Interviewer: How does a binder cover exposed hydrophobic side chains while satisfying the charges around them? That is the problem at this site on a bacterial HTH gntR-type domain-containing protein.

The target is: MELIIRNVTNQPIYDQIYSQIKAQIIAGQLGPGEALPSIRALAKDLKISVITTKRAYDELEAEGLIDTVAGKGCFVAEKNLDLIREQQLRELESHLSAAAELAKHCDLSCEQLHKMLRILSEEE

The starting minibinder is: GPEEIEAEEEAQADYLLRLILSAMREVLEELGLSIEDAEAEVERLSAEAEAEAEANRSLPPEEFRPIVEEERAEFREVFEEVARRRGQ

Structure prediction before any mutation:
Amino acid sequence: MELIIRNVTNQPIYDQIYSQIKAQIIAGQLGPGEALPSIRALAKDLKISVITTKRAYDELEAEGLIDTVAGKGCFVAEKNLDLIREQQLRELESHLSAAAELAKHCDLSCEQLHKMLRILSEEE
Amino acid sequence: GPEEIEAEEEAQADYLLRLILSAMREVLEELGLSIEDAEAEVERLSAEAEAEAEANRSLPPEEFRPIVEEERAEFREVFEEVARRRGQ
């Protein structure tokens, strides 16, 4: 999990933490059942107060994006992620449809489009 | 093994800390205070809550309630004074 916290923005630090973790969950970068850092560990890593990290985690939990298991930690929730993943797949289909349409205007064959997608999916 | 024990104790300390900090927020709400109204006190008490949670990392969760209630009483004493100074 990678977080980028900026002290010079108008966005409160807890909201920066919350929105970035939420985005990674929705994007599937943090998968169902994946453990989050403890609020103590995260606060130490980011050099912020534990109350700030707790506020972020409380908001994520209130939305059903994470669950707290007593004595075990915080984990990405499993029950709501199927719906979130379905929404992500729908958005992916939309982008692929747009790409396919543009490929027709560029005279790309289906084989050429598949090759482009393979290269893009294997590059980082 | 030692690694499983350390991870379990970390998770227990984290859970106890979350309970203590939730009690702090509840007391602030009961007194009509925001975190910003008591920033210095909240920062100090949060650091003390970290130390309390660390000191009790090996306790089973069923023993957490008395600790949380004792901390709640302390938060009430501190934040009642803050509310009094602010005329609330």

Designer: Its first helix lies across the site, with support from the second. Every structure and binding effect here is computed rather than measured.

Interviewer: The first trial makes binder changes A11->T, L17->W and L21->W. The alanine touches target K72, and the leucines cover target I39, R40, V50, I51 and K54. Is predicted binding better, worse or the same?

Designer: Far worse, with no reliable bound arrangement. Two tryptophans may be too bulky for this surface.

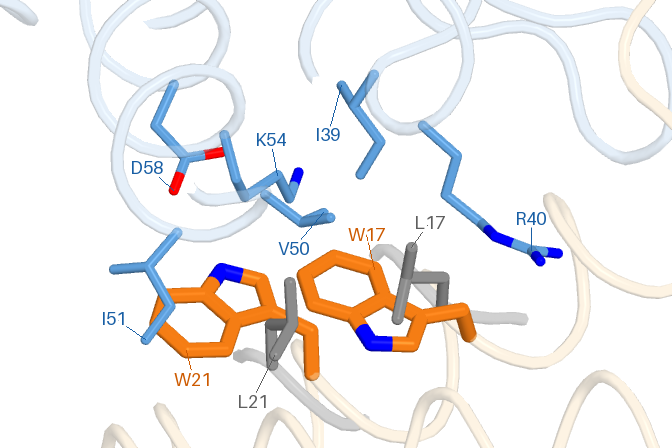
L17->W and L21->W near target I39, V50 and K54, with old side chains gray, new ones orange and target residues blue. Dashes in these pictures mark polar contacts in a single prediction; the description keeps to bonds found in a majority of the models.

Interviewer: Next come L21->W, S22->W and S46->Y. Besides the leucine's packing, S22 hydrogen-bonds to target K54, and S46 grazes target V50 and I51. What is the expected effect?

Designer: Much weaker binding is expected. No clear placement emerges, possibly because three large rings crowd the interface.

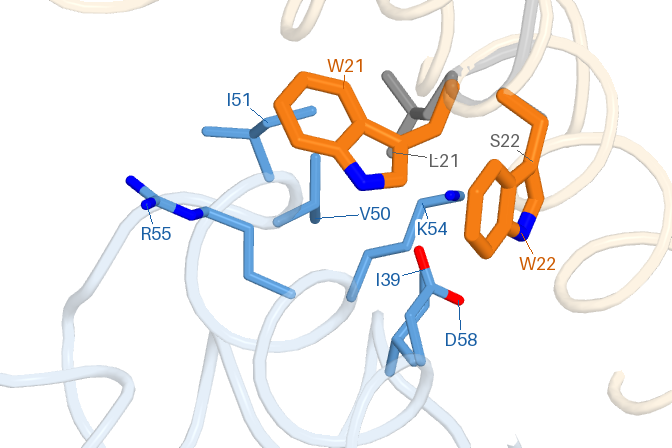
L21->W and S22->W overlaid on the earlier pose, near target I51 and K54.

Interviewer: Are E10->D, L21->V and S22->T tolerated? E10 hydrogen-bonds to target S38, and the other two meet target K54.

Designer: No, predicted affinity falls sharply and the docking is uncertain. Shorter side chains at binder positions 10 and 21 may miss their partners.

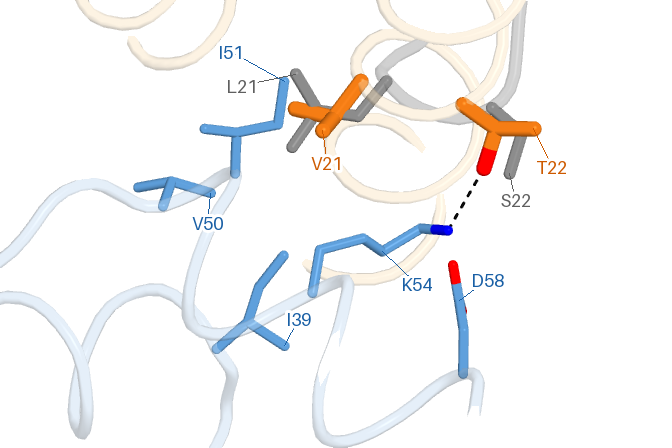
L21->V and S22->T near target V50, I51 and K54.

Interviewer: How do A11->N, D14->E and S22->D compare with the start? D14 rests on target S38 and bonds to the target's I39 backbone, while the others touch target K72 and K54.

Designer: Far worse in prediction, with no dependable pose. The longer acid might disturb that backbone hydrogen bond.

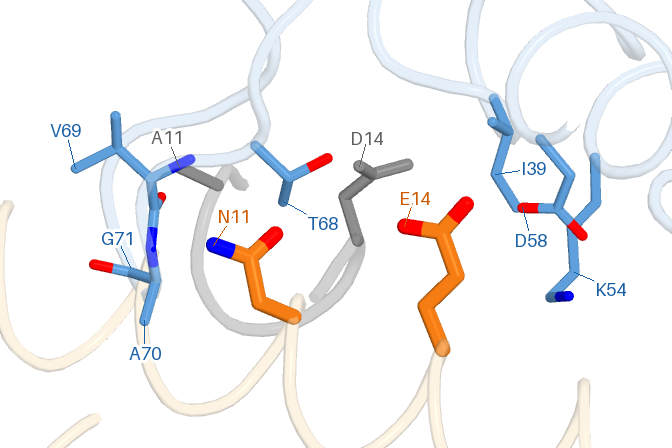
D14->E and A11->N overlaid on the earlier pose, with target I39, A70 and G71.

Interviewer: What should R18->E, L21->Q and E50->R do? R18 forms salt bridges with target D58 and E61, while L21 and E50 lie against target V50.

Designer: They should greatly diminish predicted binding. The geometry is unresolved, but an acid facing two acids plausibly repels them, and glutamine offers less hydrophobic cover.

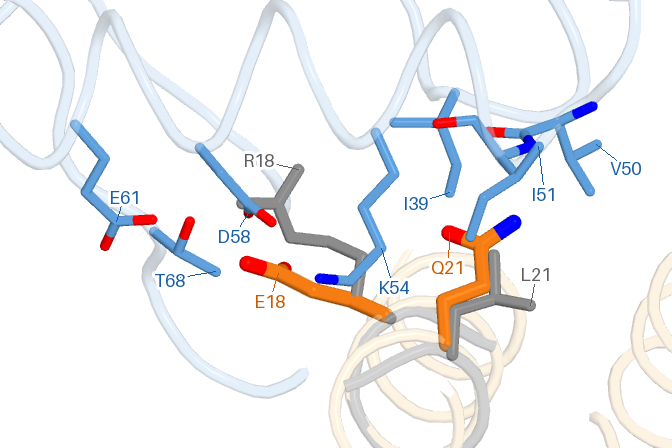
R18->E and L21->Q overlaid on the earlier pose, near target V50, D58 and E61.

Interviewer: Does affinity survive E8->T, R25->K and I35->N? R25 pairs with target D58, E8 skims target G71 and K72, and I35 skims target I51.

Designer: No, a large loss is predicted, without a trustworthy complex. Lysine may not reproduce arginine's pairing, though no contacts confirm that.

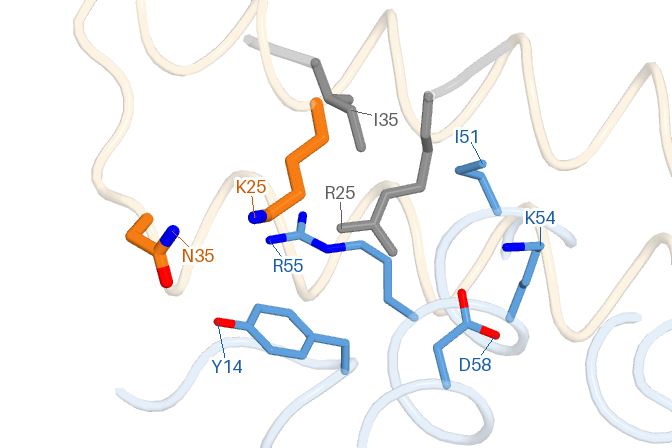
R25->K and I35->N overlaid on the earlier pose, near target I51 and D58.

Interviewer: Consider R18->M, S22->Q and S46->T. R18 touches target I39 and T68 besides the two acids, S22 bonds to target K54, and S46 brushes target V50 and I51. Better, worse or the same?

Designer: Better in prediction, so all three enter the running best. Binder M18 nestles against target I39, K54, T68 and C74, Q22 keeps the hydrogen bond, and T46 stays peripheral. Binder D14 trades its backbone bond for bonds to target S38 and R40. Flexible nonpolar packing may outweigh exposed salt bridges, though methionine's share is not isolated.

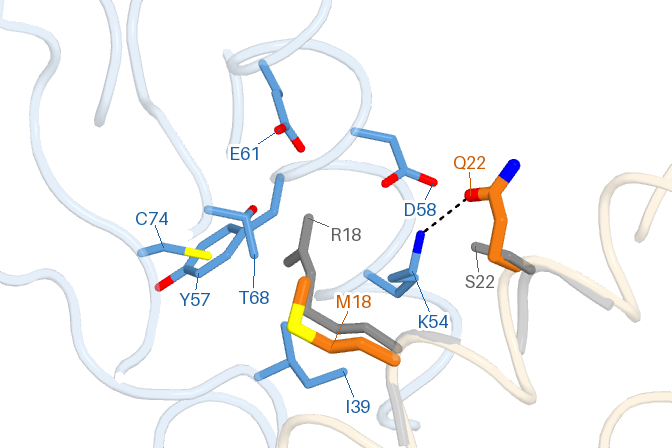
R18->M and S22->Q near target I39, K54, T68 and C74.

Interviewer: What is expected from E10->M, D14->N and E50->R? E10 has a backbone hydrogen bond with target R40, D14 holds target S38 and R40, and E50 touches target V50.

Designer: Much weaker predicted binding, with no settled pose. Removing three acids and adding arginine probably suits the target's positive R40 poorly.

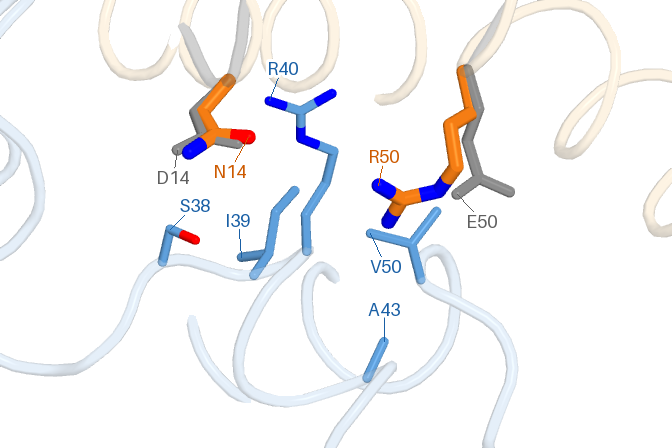
D14->N and E50->R overlaid on the earlier pose, near target S38, R40 and V50.

Interviewer: Are M18->F, M24->F and E36->Q tolerated? M18 sits by target I39 and C74, M24 has no lasting target contact, and E36 pairs with target R55.

Designer: No, modelled affinity drops steeply. F18 keeps methionine's partners and F24 stays uninvolved, but the salt bridge goes and binder L17 leaves target I39. The rigid ring may displace neighbouring packing.

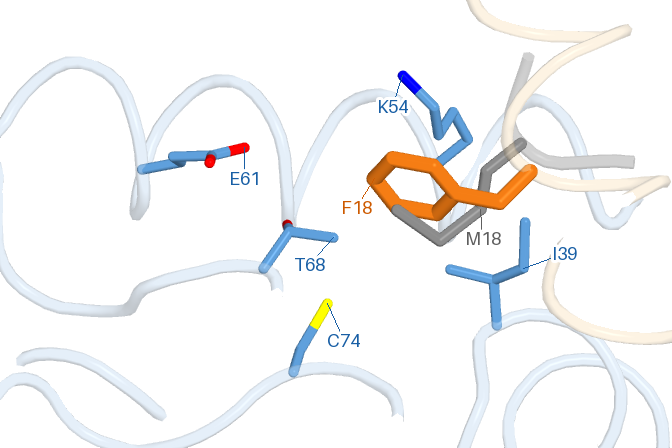
M18->F near target I39, K54, T68 and C74.

Interviewer: Where do L17->F, M18->W and E36->Y stand against the running best? The first two positions share target I39, and E36 bridges to target R55.

Designer: Far worse, the prediction says, with no credible docking. The rings may compete for room around target I39.

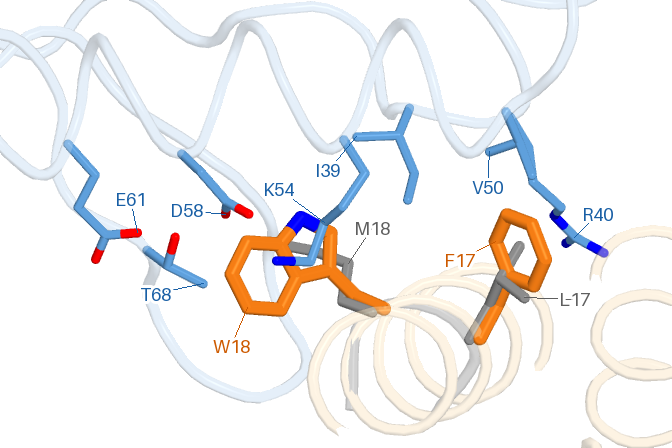
M18->W and L17->F overlaid on the earlier pose, near target I39, R40 and K54.

Interviewer: What effect should D14->P, L17->I and E54->P have? All three old residues contact target R40, the acids through salt bridges.

Designer: Binding is expected to weaken greatly, and placement is uncertain. Prolines remove both charges and probably distort both helices.

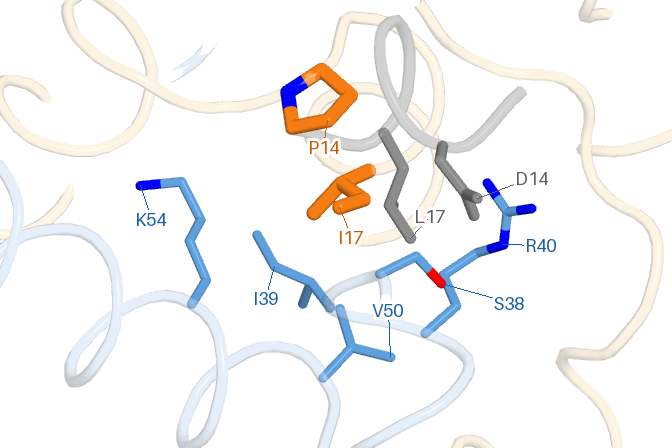
L17->I and D14->P near target S38, I39 and R40.

Interviewer: Can the binder accept E10->K, D14->Q and L21->F? The acids engage target R40, and the leucine covers target V50, I51 and K54.

Designer: No, computed affinity falls far, with no convincing pose. A more positive surface may repel target R40, and phenylalanine may fit poorly.

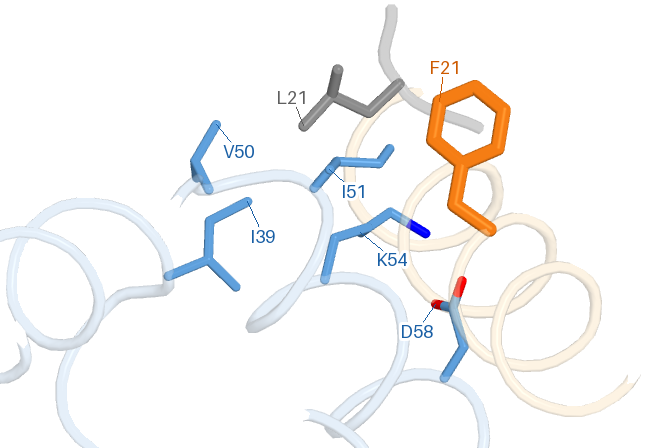
L21->F overlaid on the earlier pose, near target V50, I51 and K54.

Interviewer: Take M18->R, R25->A and E54->L. M18 packs by target I39, R25 pairs with target D58, and E54 with target R40. Better, worse or the same?

Designer: Far worse in prediction. R18 regains its original contacts, A25 loses its partner, and L54 merely leans on target R40. The binder shifts, suggesting that the two lost salt bridges help position it, though the reversion may also contribute.

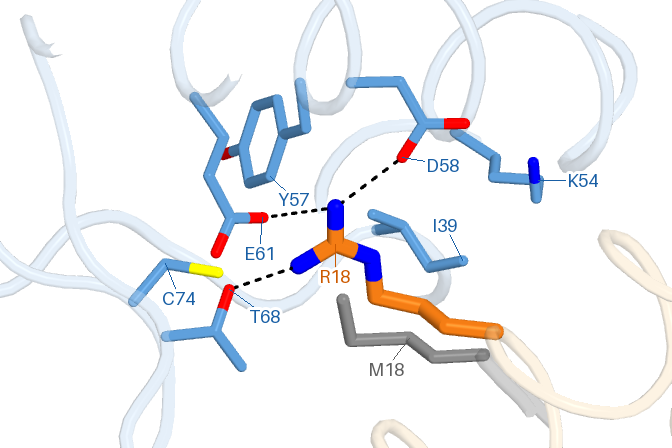
M18->R near target I39, D58, E61 and T68.

Interviewer: What do you expect of Q12->R, T46->L and E50->M? Q12 has no regular partner, T46 grazes target S49, V50 and I51, and E50 rests on target V50.

Designer: They are expected to enhance binding, and all three carry forward. L46 now covers target V50 and I51, while R12 only brushes target G71, and M50 target V50. Leucine's added hydrophobic surface plausibly helps, even though binder L21 loses target I51 and binder E36 loses its salt bridge.

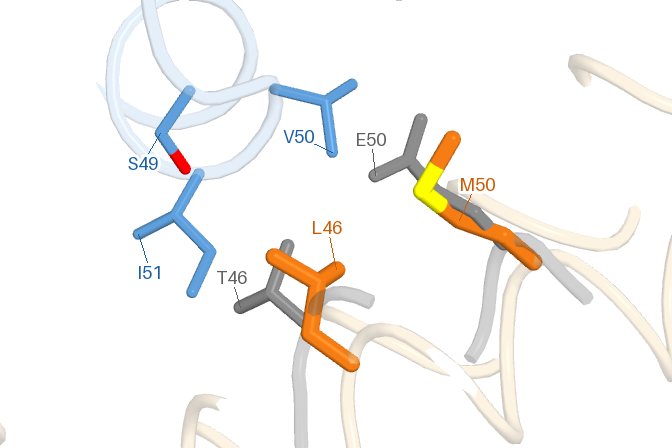
T46->L and E50->M near target S49, V50 and I51.

Interviewer: Is affinity retained with A11->F, L21->I and E39->W? A11 touches target K72, L21 touches target K54, and E39 has no stable target contact.

Designer: No, predicted affinity declines. Yet F11 reaches target S38, K72 and G73, and I21 covers target V50, I51 and K54, with W39 still unengaged. Binder D14 swaps its hydrogen bond to target S38 for backbone bonds. These contacts do not clearly explain the loss.

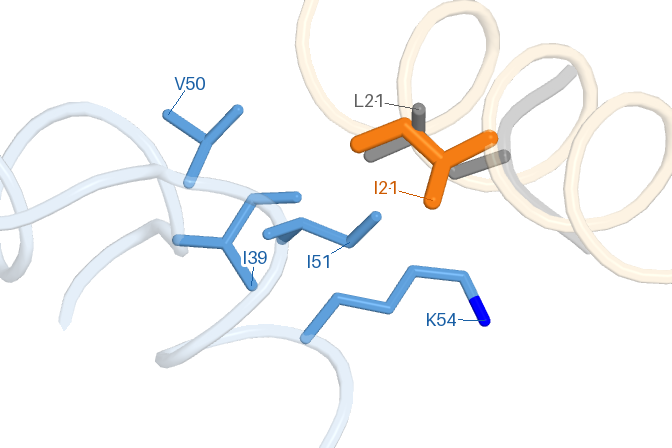
L21->I near target V50, I51 and K54.

Interviewer: How do L17->Q, L21->R and I35->E compare? The leucines meet target I39, R40, V50 and K54, and I35 lightly touches target I51.

Designer: Far worse in prediction, with no well-defined complex. Polar side chains probably cover the hydrophobic patch badly, and arginine may repel target K54.

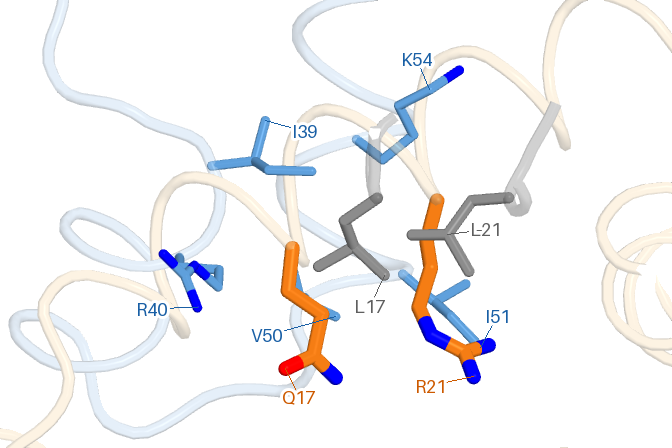
L17->Q and L21->R overlaid on the earlier pose, near target I39, V50 and K54.

Interviewer: What should follow from D14->E, R25->K and F64->Y? D14 holds target S38 and R40, R25 pairs with target D58, and F64 lacks a steady target partner.

Designer: Much weaker binding is expected. Both salt bridges persist and Y64 adds no contact, but the pose moves and binder L17 loses target I39. Side-chain geometry seems to matter beyond charge.

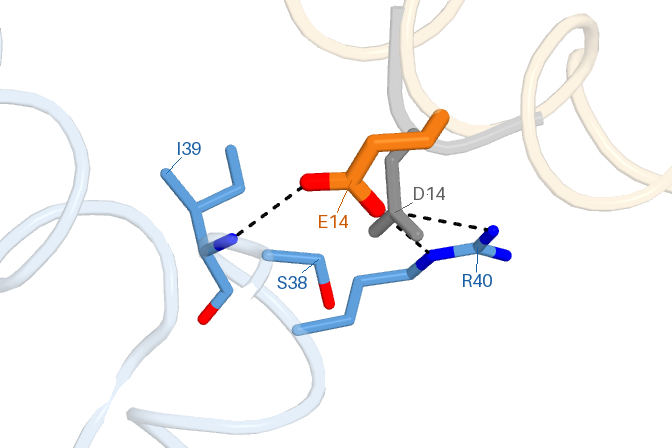
D14->E near target S38, I39 and R40.

Interviewer: Are A11->H, M18->I and E54->D tolerated? A11 meets target K72, M18 meets target I39, K54 and C74, and E54 pairs with target R40.

Designer: No, the predicted loss is large. D54 keeps the salt bridge, but H11 only skims target G71 and K72, I18 misses target C74, and binder L17 loses target I39. Branched isoleucine may lack methionine's reach.

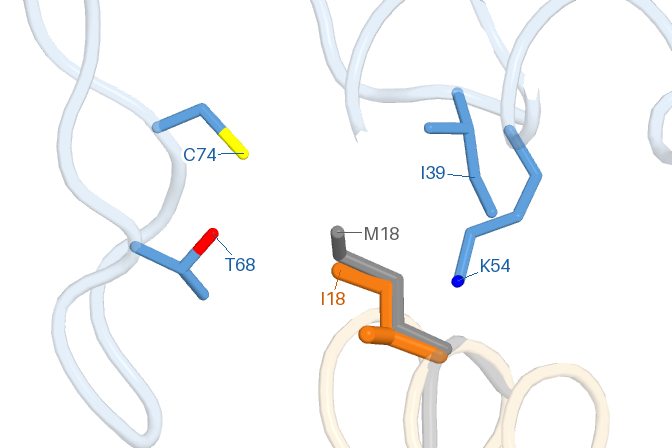
M18->I near target I39, K54 and C74.

Interviewer: I20->L, F64->M and R65->E change residues without persistent target contacts. Better, worse or the same?

Designer: Better in prediction, making this the running best. The new residues also stay off the target, but binder P61 now touches target A70. Internal repacking might adjust the third helix, though the contacts leave the cause open.

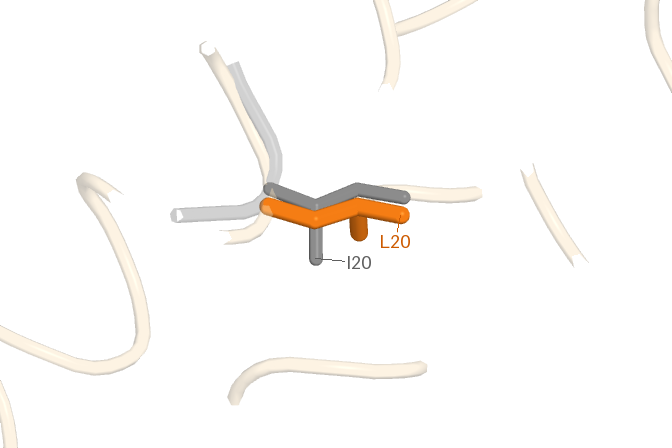
I20->L, with no target residue close enough to be drawn.

Interviewer: Which design is best overall?

Designer: That one, with a confidently modelled interface and far better predicted binding than the start. It carries Q12->R, R18->M, I20->L, S22->Q, S46->L, E50->M, F64->M and R65->E.

Its sequence is: GPEEIEAEEEARADYLLMLLLQAMREVLEELGLSIEDAEAEVERLLAEAMAEAEANRSLPPEEMEPIVEEERAEFREVFEEVARRRGQ

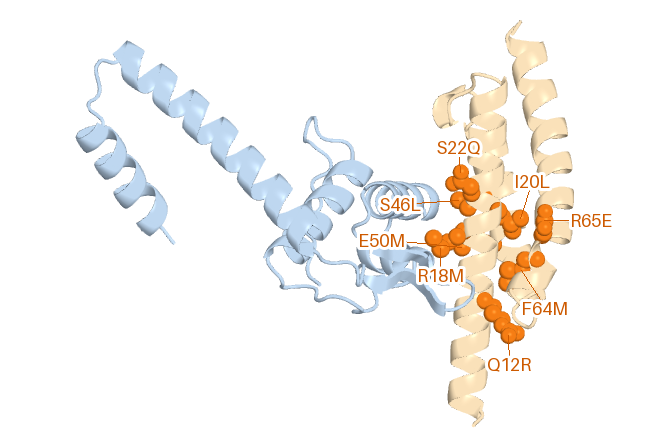
The final complex, with the target pale blue, the binder pale orange and side chains that differ from the start as orange spheres.

Interviewer: What does this target want from a binder?

Designer: The predictions favor a nonaromatic, hydrophobic centre. Binder L17, L21 and L46 cover target I39, V50 and I51, and flexible M18 reaches target C74. Alongside, small binder A11 meets target K72, and Y15 lies over target T68, A70 and G71.

Around that centre, they favor polar partners of the proper length: binder D14 for target S38 and R40, E10 and E54 near target R40, Q22 for target K54, and R25 for target D58. They disfavor large rings or charges at binder positions 17, 18 and 21, prolines in the contacting helices, and positive charge near target R40. Even conservative replacements of D14 and R25 appear only in poorer variants. Because the changes come in groups, each single-position preference remains an inference.